# A helical minibinder against a Shewanella tetratricopeptide repeat protein

The starting design was a 94-residue minibinder that laid its third helix across a largely helical face of the target, a tetratricopeptide repeat protein from Shewanella. All structures and binding outcomes described here were predicted by computation, and none was measured.

Target sequence: MFKVYAFLVTLLLTLVTGHVNAASEYEQAIAAANEGNYKAAYQVASMLDNGRHVDEDKVAAIEWYTKSARMGYSQAQSMLGFKYAMGTGVEKDMKTAYAWFSVALSNGHEISEQYQQKAAKDLSAKELEVAKDMAEKWSAAYKVSKVD

Starting design: MSLFDDDDDDDYREYVREVLRATMDEESRREFLRIIASFDNPDEAADVIQMRLWFLRPDDGSEPIDLGGFTEEEAEKLLKAFREELEELEERRQ

Co-folded model of the target and the binder:
């Protein structure tokens, strides 16, 4: 490869990187999430939740965890269950927590079975019946896409 | 020397083992470690650890613990410790 080719490739890369401003990790994650990347949506949520690269905003974090969870990301589904169990950024709701842990489990997030069982201990028999109905409907709705 | 750097790392490794020992069979521990190790971002790992601590908390009527307490440095050390524990478990299996 010529010195001329190496110089032109370097110049092109410099011009590309110079026009792509050093966007924050937060802005880059939002862009990827808007293109359908559910892990990027989870990263946005985590940044908001922890105040990393952006001011802490636990309510906005819930919105992004929910976006990721609805795309089928089982880690987001489990984390969202945890947020409802604690009432962090959202009003505490153990039925909703149970349902999201159940969705995560149905998508292969096996540790969420333990979290589902913990949530169930705080539910009356009537509440558990409601939560199981929610879990069934949401597990059908928020599946991770199957491969080929 | 050992108090300065190695003791900090050993403390995080011991913490990792305590988090894993309660109520997890070997297959569940491996899966949990793989989940943690898959994160490039230490805060994501710390968030999952906080969820596990919530599960392990006794239901004794105590006020909720503020589980947002890991600093960025603590999250980095925890992620490193979890990755090392996974490597050790996989080496022992082989």
């Amino acid at each position: 490869m010529f010195k001329v080719y190496a110089f032109l490739v370097t110049l092109l890369l410099t011009l590309v990187t110079g026009h792509v401003n050093a966007a924050s990790e937060y802005e880059q994650a939002i862009a990827a999430a808007n293109e359908g990347n559910y892990k990027a949506a989870y990263q946005v949520a985590s940044m908001l939740d922890n105040g990393r690269h952006v001011d802490e905003d636990k309510v906005a974090a819930i919105e992004w965890y929910t976006k990721s969870a609805r795309m089928g990301y089982s880690q987001a589904q489990s984390m969202l269950g945890f947020k409802y169990a604690m009432g962090t950024g959202v009003e505490k709701d153990m039925k909703t927590a149970y349902a999201w842990f159940s969705v995560a489990l149905s998508n292969g997030h096996e540790i969420s079975e333990q979290y589902q069982q913990k949530a169930a201990k705080d539910l009356s028999a009537k509440e558990l019946e409601v939560a199981k109905d929610m879990a069934e409907k949401w597990s059908a709705a928020y599946k991770v896409s199957k491969v080929d | 020397m050992s108090l300065f750097d190695d003791d900090d790392d050993d403390d995080y490794r011991e913490y990792v083992r305590e988090v894993l020992r309660a109520t997890m069979d070997e297959e569940s521990r491996r899966e949990f470690l793989r989940i943690i190790a898959s994160f490039d971002n230490p805060d994501e790992a710390a968030d999952v650890i906080q969820m596990r601590l919530w599960f392990l908390r006794p239901d004794d009527g105590s006020e909720p613990i503020d589980l947002g307490g890991f600093t960025e440095e603590e999250a980095e050390k925890l992620l490193k410790a979890f990755r090392e524990e996974l490597e050790e478990l996989e080496e022992r299996r082989q």

On helix 3, the binder's Met51, Trp54 and Phe55 covered a mostly hydrophobic patch around the target's Phe82 and Tyr115. Earlier in that helix, Asp43, Glu44 and Asp47 met a polar edge formed by the target's Tyr42, Ser46, Asn50 and Arg52. The binder's Met24 and Ile35 rested against the target's Ile111 and His109, respectively. Each trial made one mutation in the reference, the best design up to that point.

## Helix 2 and the middle of helix 3

In the first trial, the binder with Ser28 mutated to Ala was predicted to underperform the reference. Neither side chain at this helix 2 position held a lasting contact with the target. The binder's Asp43 lost touch with the target's Asn50, but the contacts offered no direct explanation.

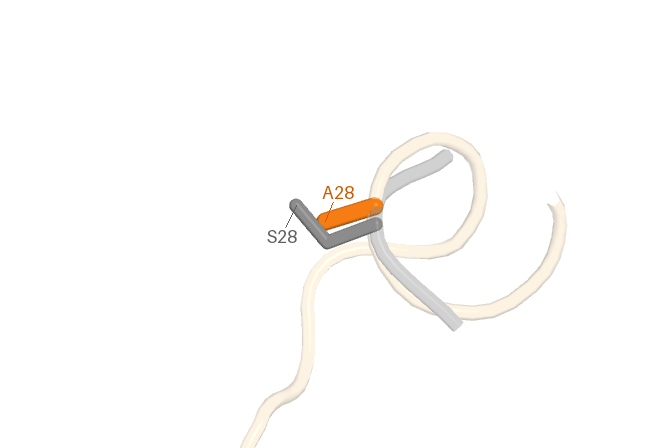
Ser28 to Ala, with the old side chain in gray and the new in orange; target residues, blue in the close-ups, lie too far away to be drawn here. In every panel, a dashed line is a polar contact in that particular model; only those that persist from model to model count as bonds in the text.

Binding was next evaluated for Arg52 to Glu in the binder's helix 3, which hurt it severely in the prediction. The arginine had hydrogen-bonded to the target's Gln114 and lain against Tyr115, whereas the mutant could not be placed reliably. A carboxylate may have been unwelcome near the target's acidic Glu110 and Glu113, though no dependable structure could confirm this.

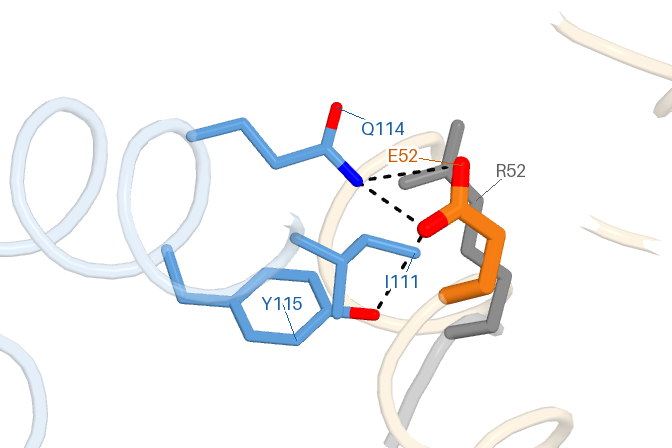
Arg52 to Glu, shown with the target's Ile111, Gln114 and Tyr115.

Met51 to Arg, at the neighboring position, was a large predicted loss for binding. Methionine had sat among the target's Ser78, Met79, Phe82 and Tyr115, and with arginine the complex again had no trustworthy arrangement. Burying a long, charged side chain in this mostly nonpolar site was probably too costly.

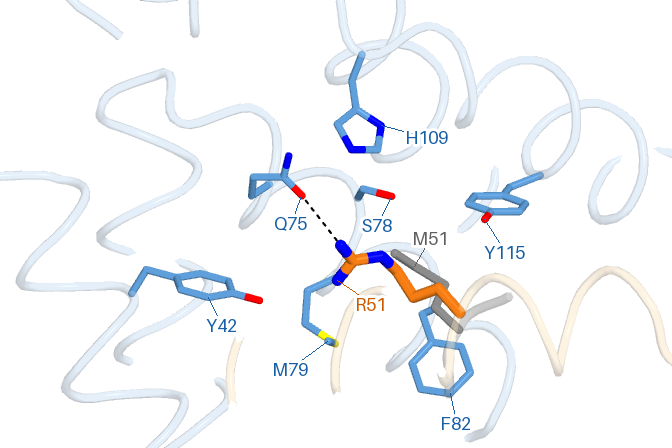
Met51 to Arg, with target residues including Ser78, Met79, Phe82 and Tyr115.

Modelling of Met51 to Ala placed it above the reference. Alanine retained only the contact with the target's Phe82, but its neighbors rearranged. The binder's Trp54 left the target's Phe82, Ala85 and Phe101, while Phe55 gained Phe82 and Ala85, and the binder's Arg52 added a hydrogen bond to Tyr115. A small, nonpolar residue apparently let the helix seat more favorably. This design became the reference.

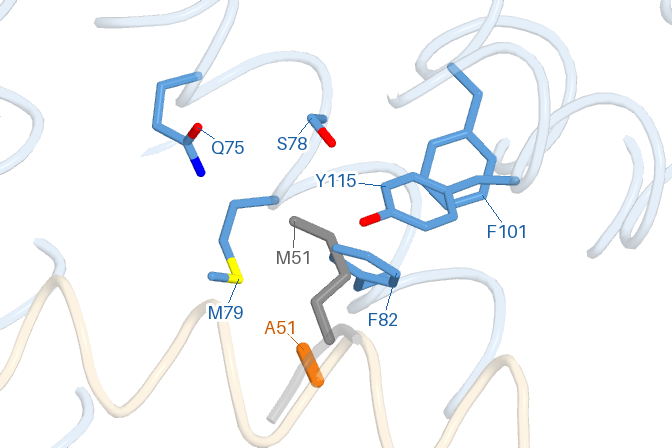
Met51 to Ala, with target residues including Met79, Phe82 and Tyr115.

## The flanks of the central patch

The binder with Phe32 to Tyr, in helix 2, was expected to bind less well than the reference. Both rings touched the target's Ile111, while the binder's Leu56 lost contact with Lys118. The added hydroxyl gained no hydrogen bond to the target and may have suited these nonpolar surroundings poorly.

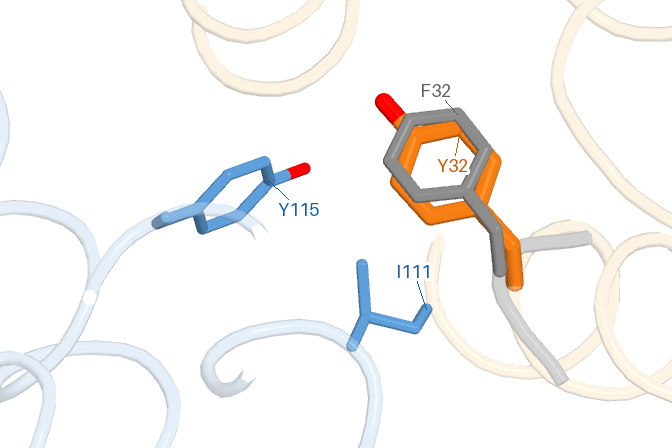
Phe32 to Tyr, beside the target's Ile111 and Tyr115.

Evaluation of Arg57 to Ala, in the loop after helix 3, indicated that it would hurt binding greatly. Arginine had only grazed the target's Lys118, to which alanine made a backbone hydrogen bond. However, the binder's Trp54 returned to the target's Phe82 and Ala85 in place of Phe55, and its Arg52 lost the hydrogen bond to Tyr115. Much of the previous rearrangement was thus undone, suggesting that Arg57 supported the seating of the helix indirectly.

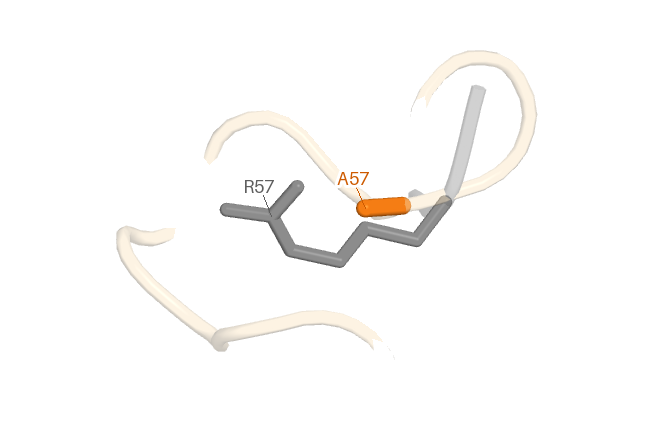
Arg57 to Ala, with no target residue near enough to be drawn.

Glu44 to Thr, early in helix 3, was a computed loss for binding. Glutamate had rested against the target's Tyr42 and Ser46. Threonine made no persistent contact, and the binder adopted a different pose. Its short, branched side chain, which is also less favorable in a helix, probably could not hold this edge in place.

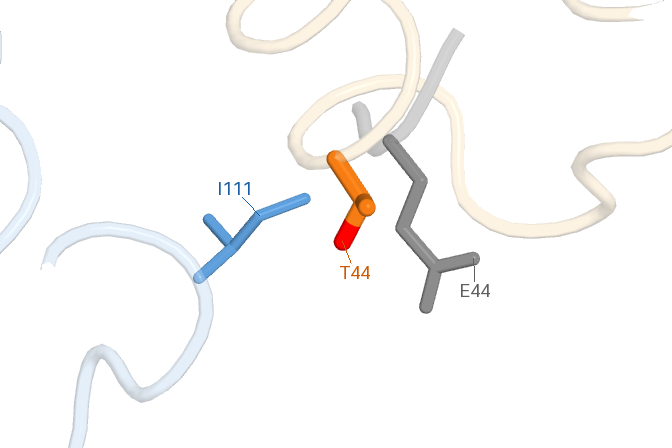
Glu44 to Thr, with the old binder laid onto the new pose and the target's Ile111 drawn.

## Along the binding face of helix 3

The prediction for the binder's Arg52 to His put it ahead of the reference. Histidine gave up the hydrogen bond to the target's Gln114 but still lay against Tyr115 and hydrogen-bonded to it. Taken with the glutamate result, this suggested that the site needed no positive charge and favored a compact, polar ring over an acid. His52 was carried forward.

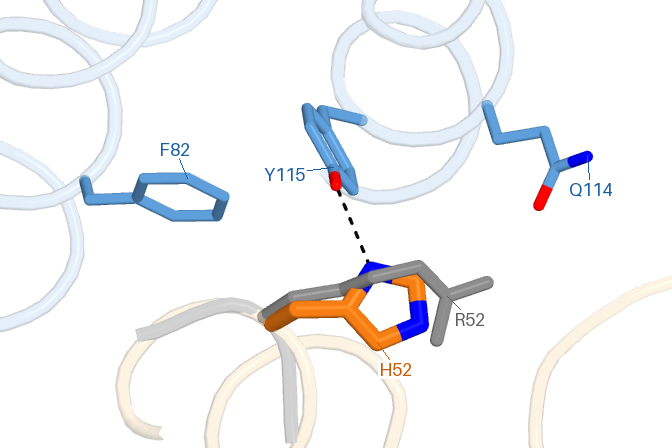
Arg52 to His, with the target's Phe82, Gln114 and Tyr115.

The binder with Val48 to Phe was predicted to outbind that new reference. Valine had only skimmed the target's Tyr42, Gln75 and Met79, whereas phenylalanine nestled among Ser78, Met79, Phe82 and His109. The binder's Ile35 backbone and Ser38 also gained hydrogen bonds to the target's Gln75, and its Phe39 reached Tyr42. The ring plausibly filled an underused hollow, including space vacated by Met51. Phe48 joined Ala51 and His52 in the reference.

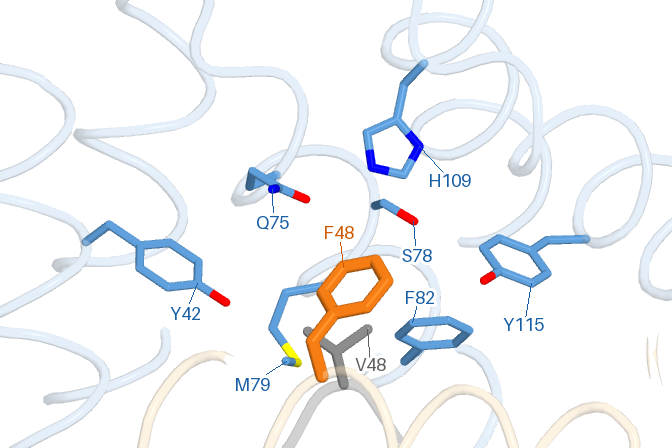
Val48 to Phe, with target residues including Ser78, Met79, Phe82 and His109.

Binding was then modelled for Glu44 to Gln, which weakened it. Glutamine stayed against the target's Tyr42 and traded the Ser46 contact for a hydrogen bond to Gln43. Meanwhile, the binder's Asp47 lost its salt bridge to the target's Arg52 and came near the like-charged Asp49. Since both neutral replacements fared worse, glutamate's charge may have helped to align this edge.

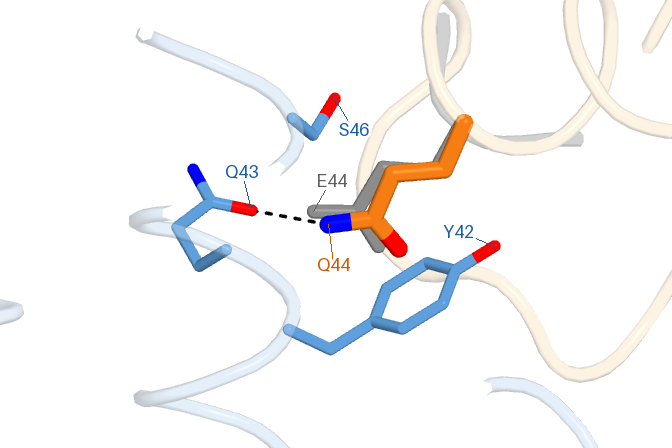
Glu44 to Gln, with the target's Tyr42, Gln43 and Ser46.

Phe55 to Ile was a predicted loss for binding. Phenylalanine had occupied a pocket lined by the target's Phe82, Ala85, Phe101, Tyr115, Lys118 and Ala119. Isoleucine no longer reached Ala85 or Ala119, and the salt bridge from the binder's Asp47 disappeared. Hydrophobicity without the reach of a ring appeared insufficient.

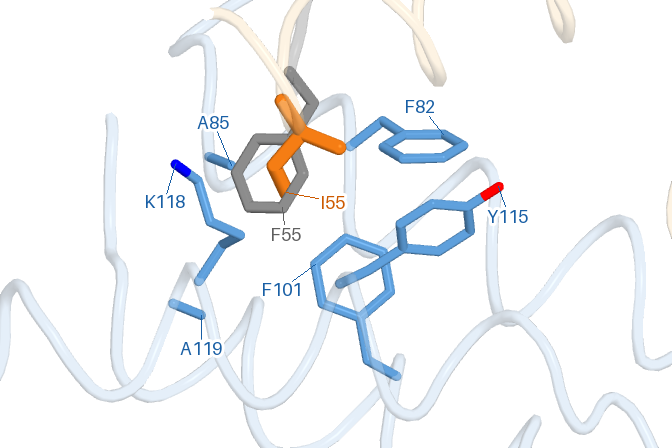
Phe55 to Ile, with the target's Phe82, Ala85, Phe101, Tyr115, Lys118 and Ala119.

## Helix 2 and the end of helix 3

Modelling of Glu31 to Arg, in helix 2, placed it about level with the reference. Glutamate had sat close to the target's like-charged Glu110, and arginine formed salt bridges with both Glu110 and Glu113. However, the binder's Glu27 now approached Glu110, and its Ile35 lost the backbone hydrogen bond to Gln75. These changes may have offset the new ion pairs, and Glu31 was retained.

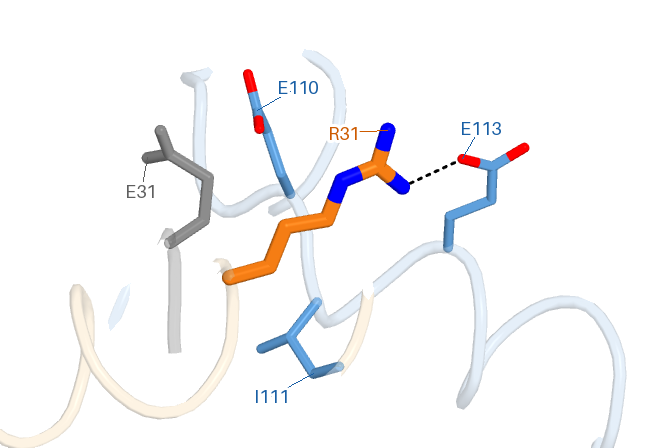
Glu31 to Arg, with the target's Glu110, Ile111 and Glu113.

The binder with Leu56 to Ser, at the end of helix 3, fell short of the reference in predicted binding. Leucine had leaned on the target's Tyr115, while serine hydrogen-bonded to Gln114 instead. The binder also lost its Ile35 hydrogen bond and Asp47 salt bridge. Nonpolar cover for the tyrosine seemed more valuable than the new polar contact.

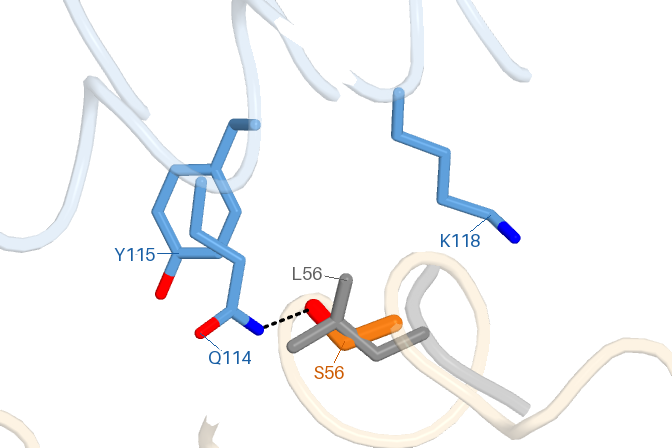
Leu56 to Ser, with the target's Gln114, Tyr115 and Lys118.

Binding was computed for Phe55 to Val, which hurt it badly. Of the target's pocket residues, valine reached only Phe82 and Tyr115, and the same hydrogen bond and salt bridge were lost. Being smaller than isoleucine, it presumably left still more of the pocket empty.

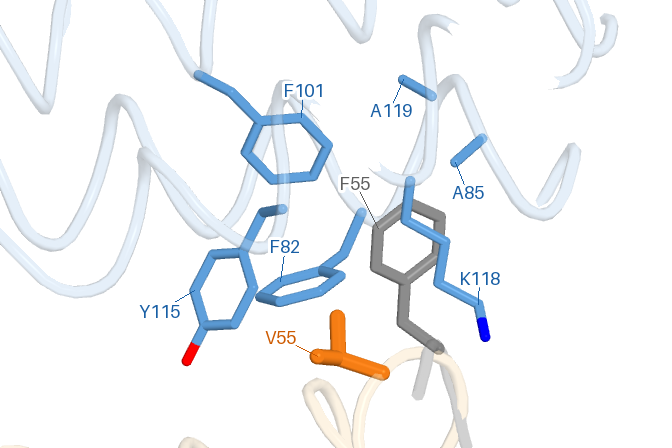
Phe55 to Val, with target residues including Phe82, Phe101 and Tyr115.

Phe55 to Trp was essentially neutral for predicted binding. Tryptophan kept all of phenylalanine's partners, extended to the target's Met94 and hydrogen-bonded to the backbone of Tyr115, while its own backbone bonded to Lys118. The pocket seemed to favor a large aromatic residue without rewarding further bulk, and Phe55 stayed.

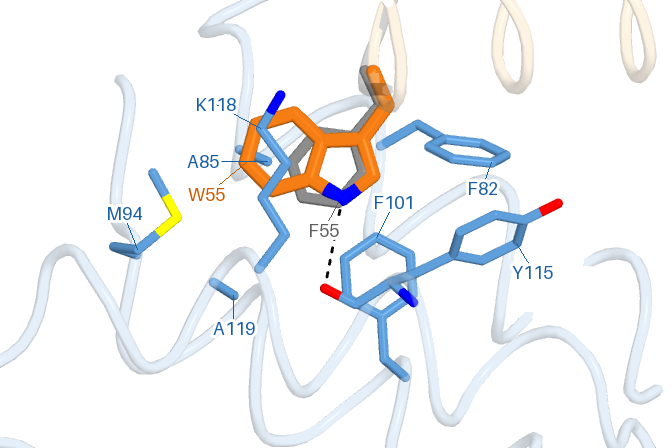
Phe55 to Trp, with target residues including Phe82, Met94, Tyr115 and Lys118.

The prediction for Ile35 to Val, in helix 2, was roughly even with the reference. Valine preserved the contacts with the target's His109 and Ile111 and the backbone hydrogen bond to Gln75. Isoleucine's extra carbon apparently mattered little, and the reference was unchanged.

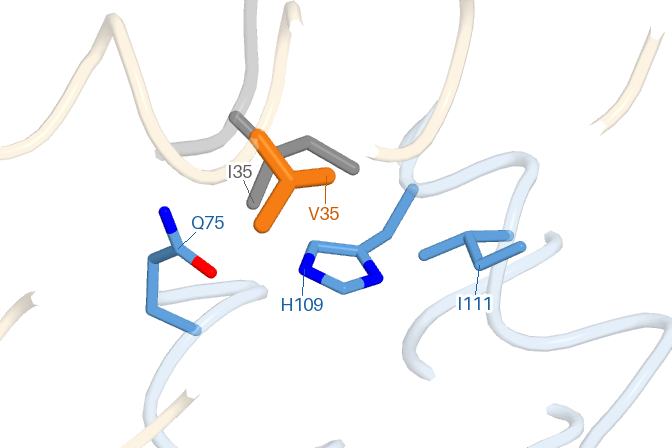
Ile35 to Val, with the target's Gln75, His109 and Ile111.

## The interface as a whole

The best design carried Val48 to Phe, Met51 to Ala and Arg52 to His. Its interface was modelled with confidence, and it was predicted to bind far better than the starting design.

Final design: MSLFDDDDDDDYREYVREVLRATMDEESRREFLRIIASFDNPDEAADFIQAHLWFLRPDDGSEPIDLGGFTEEEAEKLLKAFREELEELEERRQ

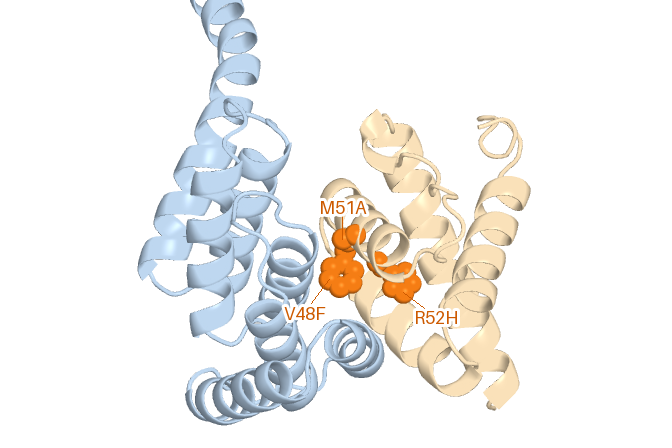
The final complex, with the target in pale blue, the binder in pale orange and the side chains that differ from the start as orange spheres.

The predictions favored a binder whose helix 3 presented aromatic residues on either side of the target's Phe82: phenylalanine at position 48, toward Met79 and His109, and phenylalanine or tryptophan at 55, toward Phe101 and Ala119. Between them, position 51 did best with a small, nonpolar side chain. Histidine at 52 and leucine at 56 suited the target's Tyr115.

Around this core, the models favored keeping the binder's Glu44 at the polar edge, Arg57 in the following loop, and Ser28 and Phe32 in helix 2, with either isoleucine or valine at 35. They disfavored arginine at 51, an acid at 52, smaller aliphatic residues at 55 and serine at 56. Extra hydrogen bonds or salt bridges did not by themselves improve predicted binding, which appeared to depend more on how well helix 3 fitted the central patch.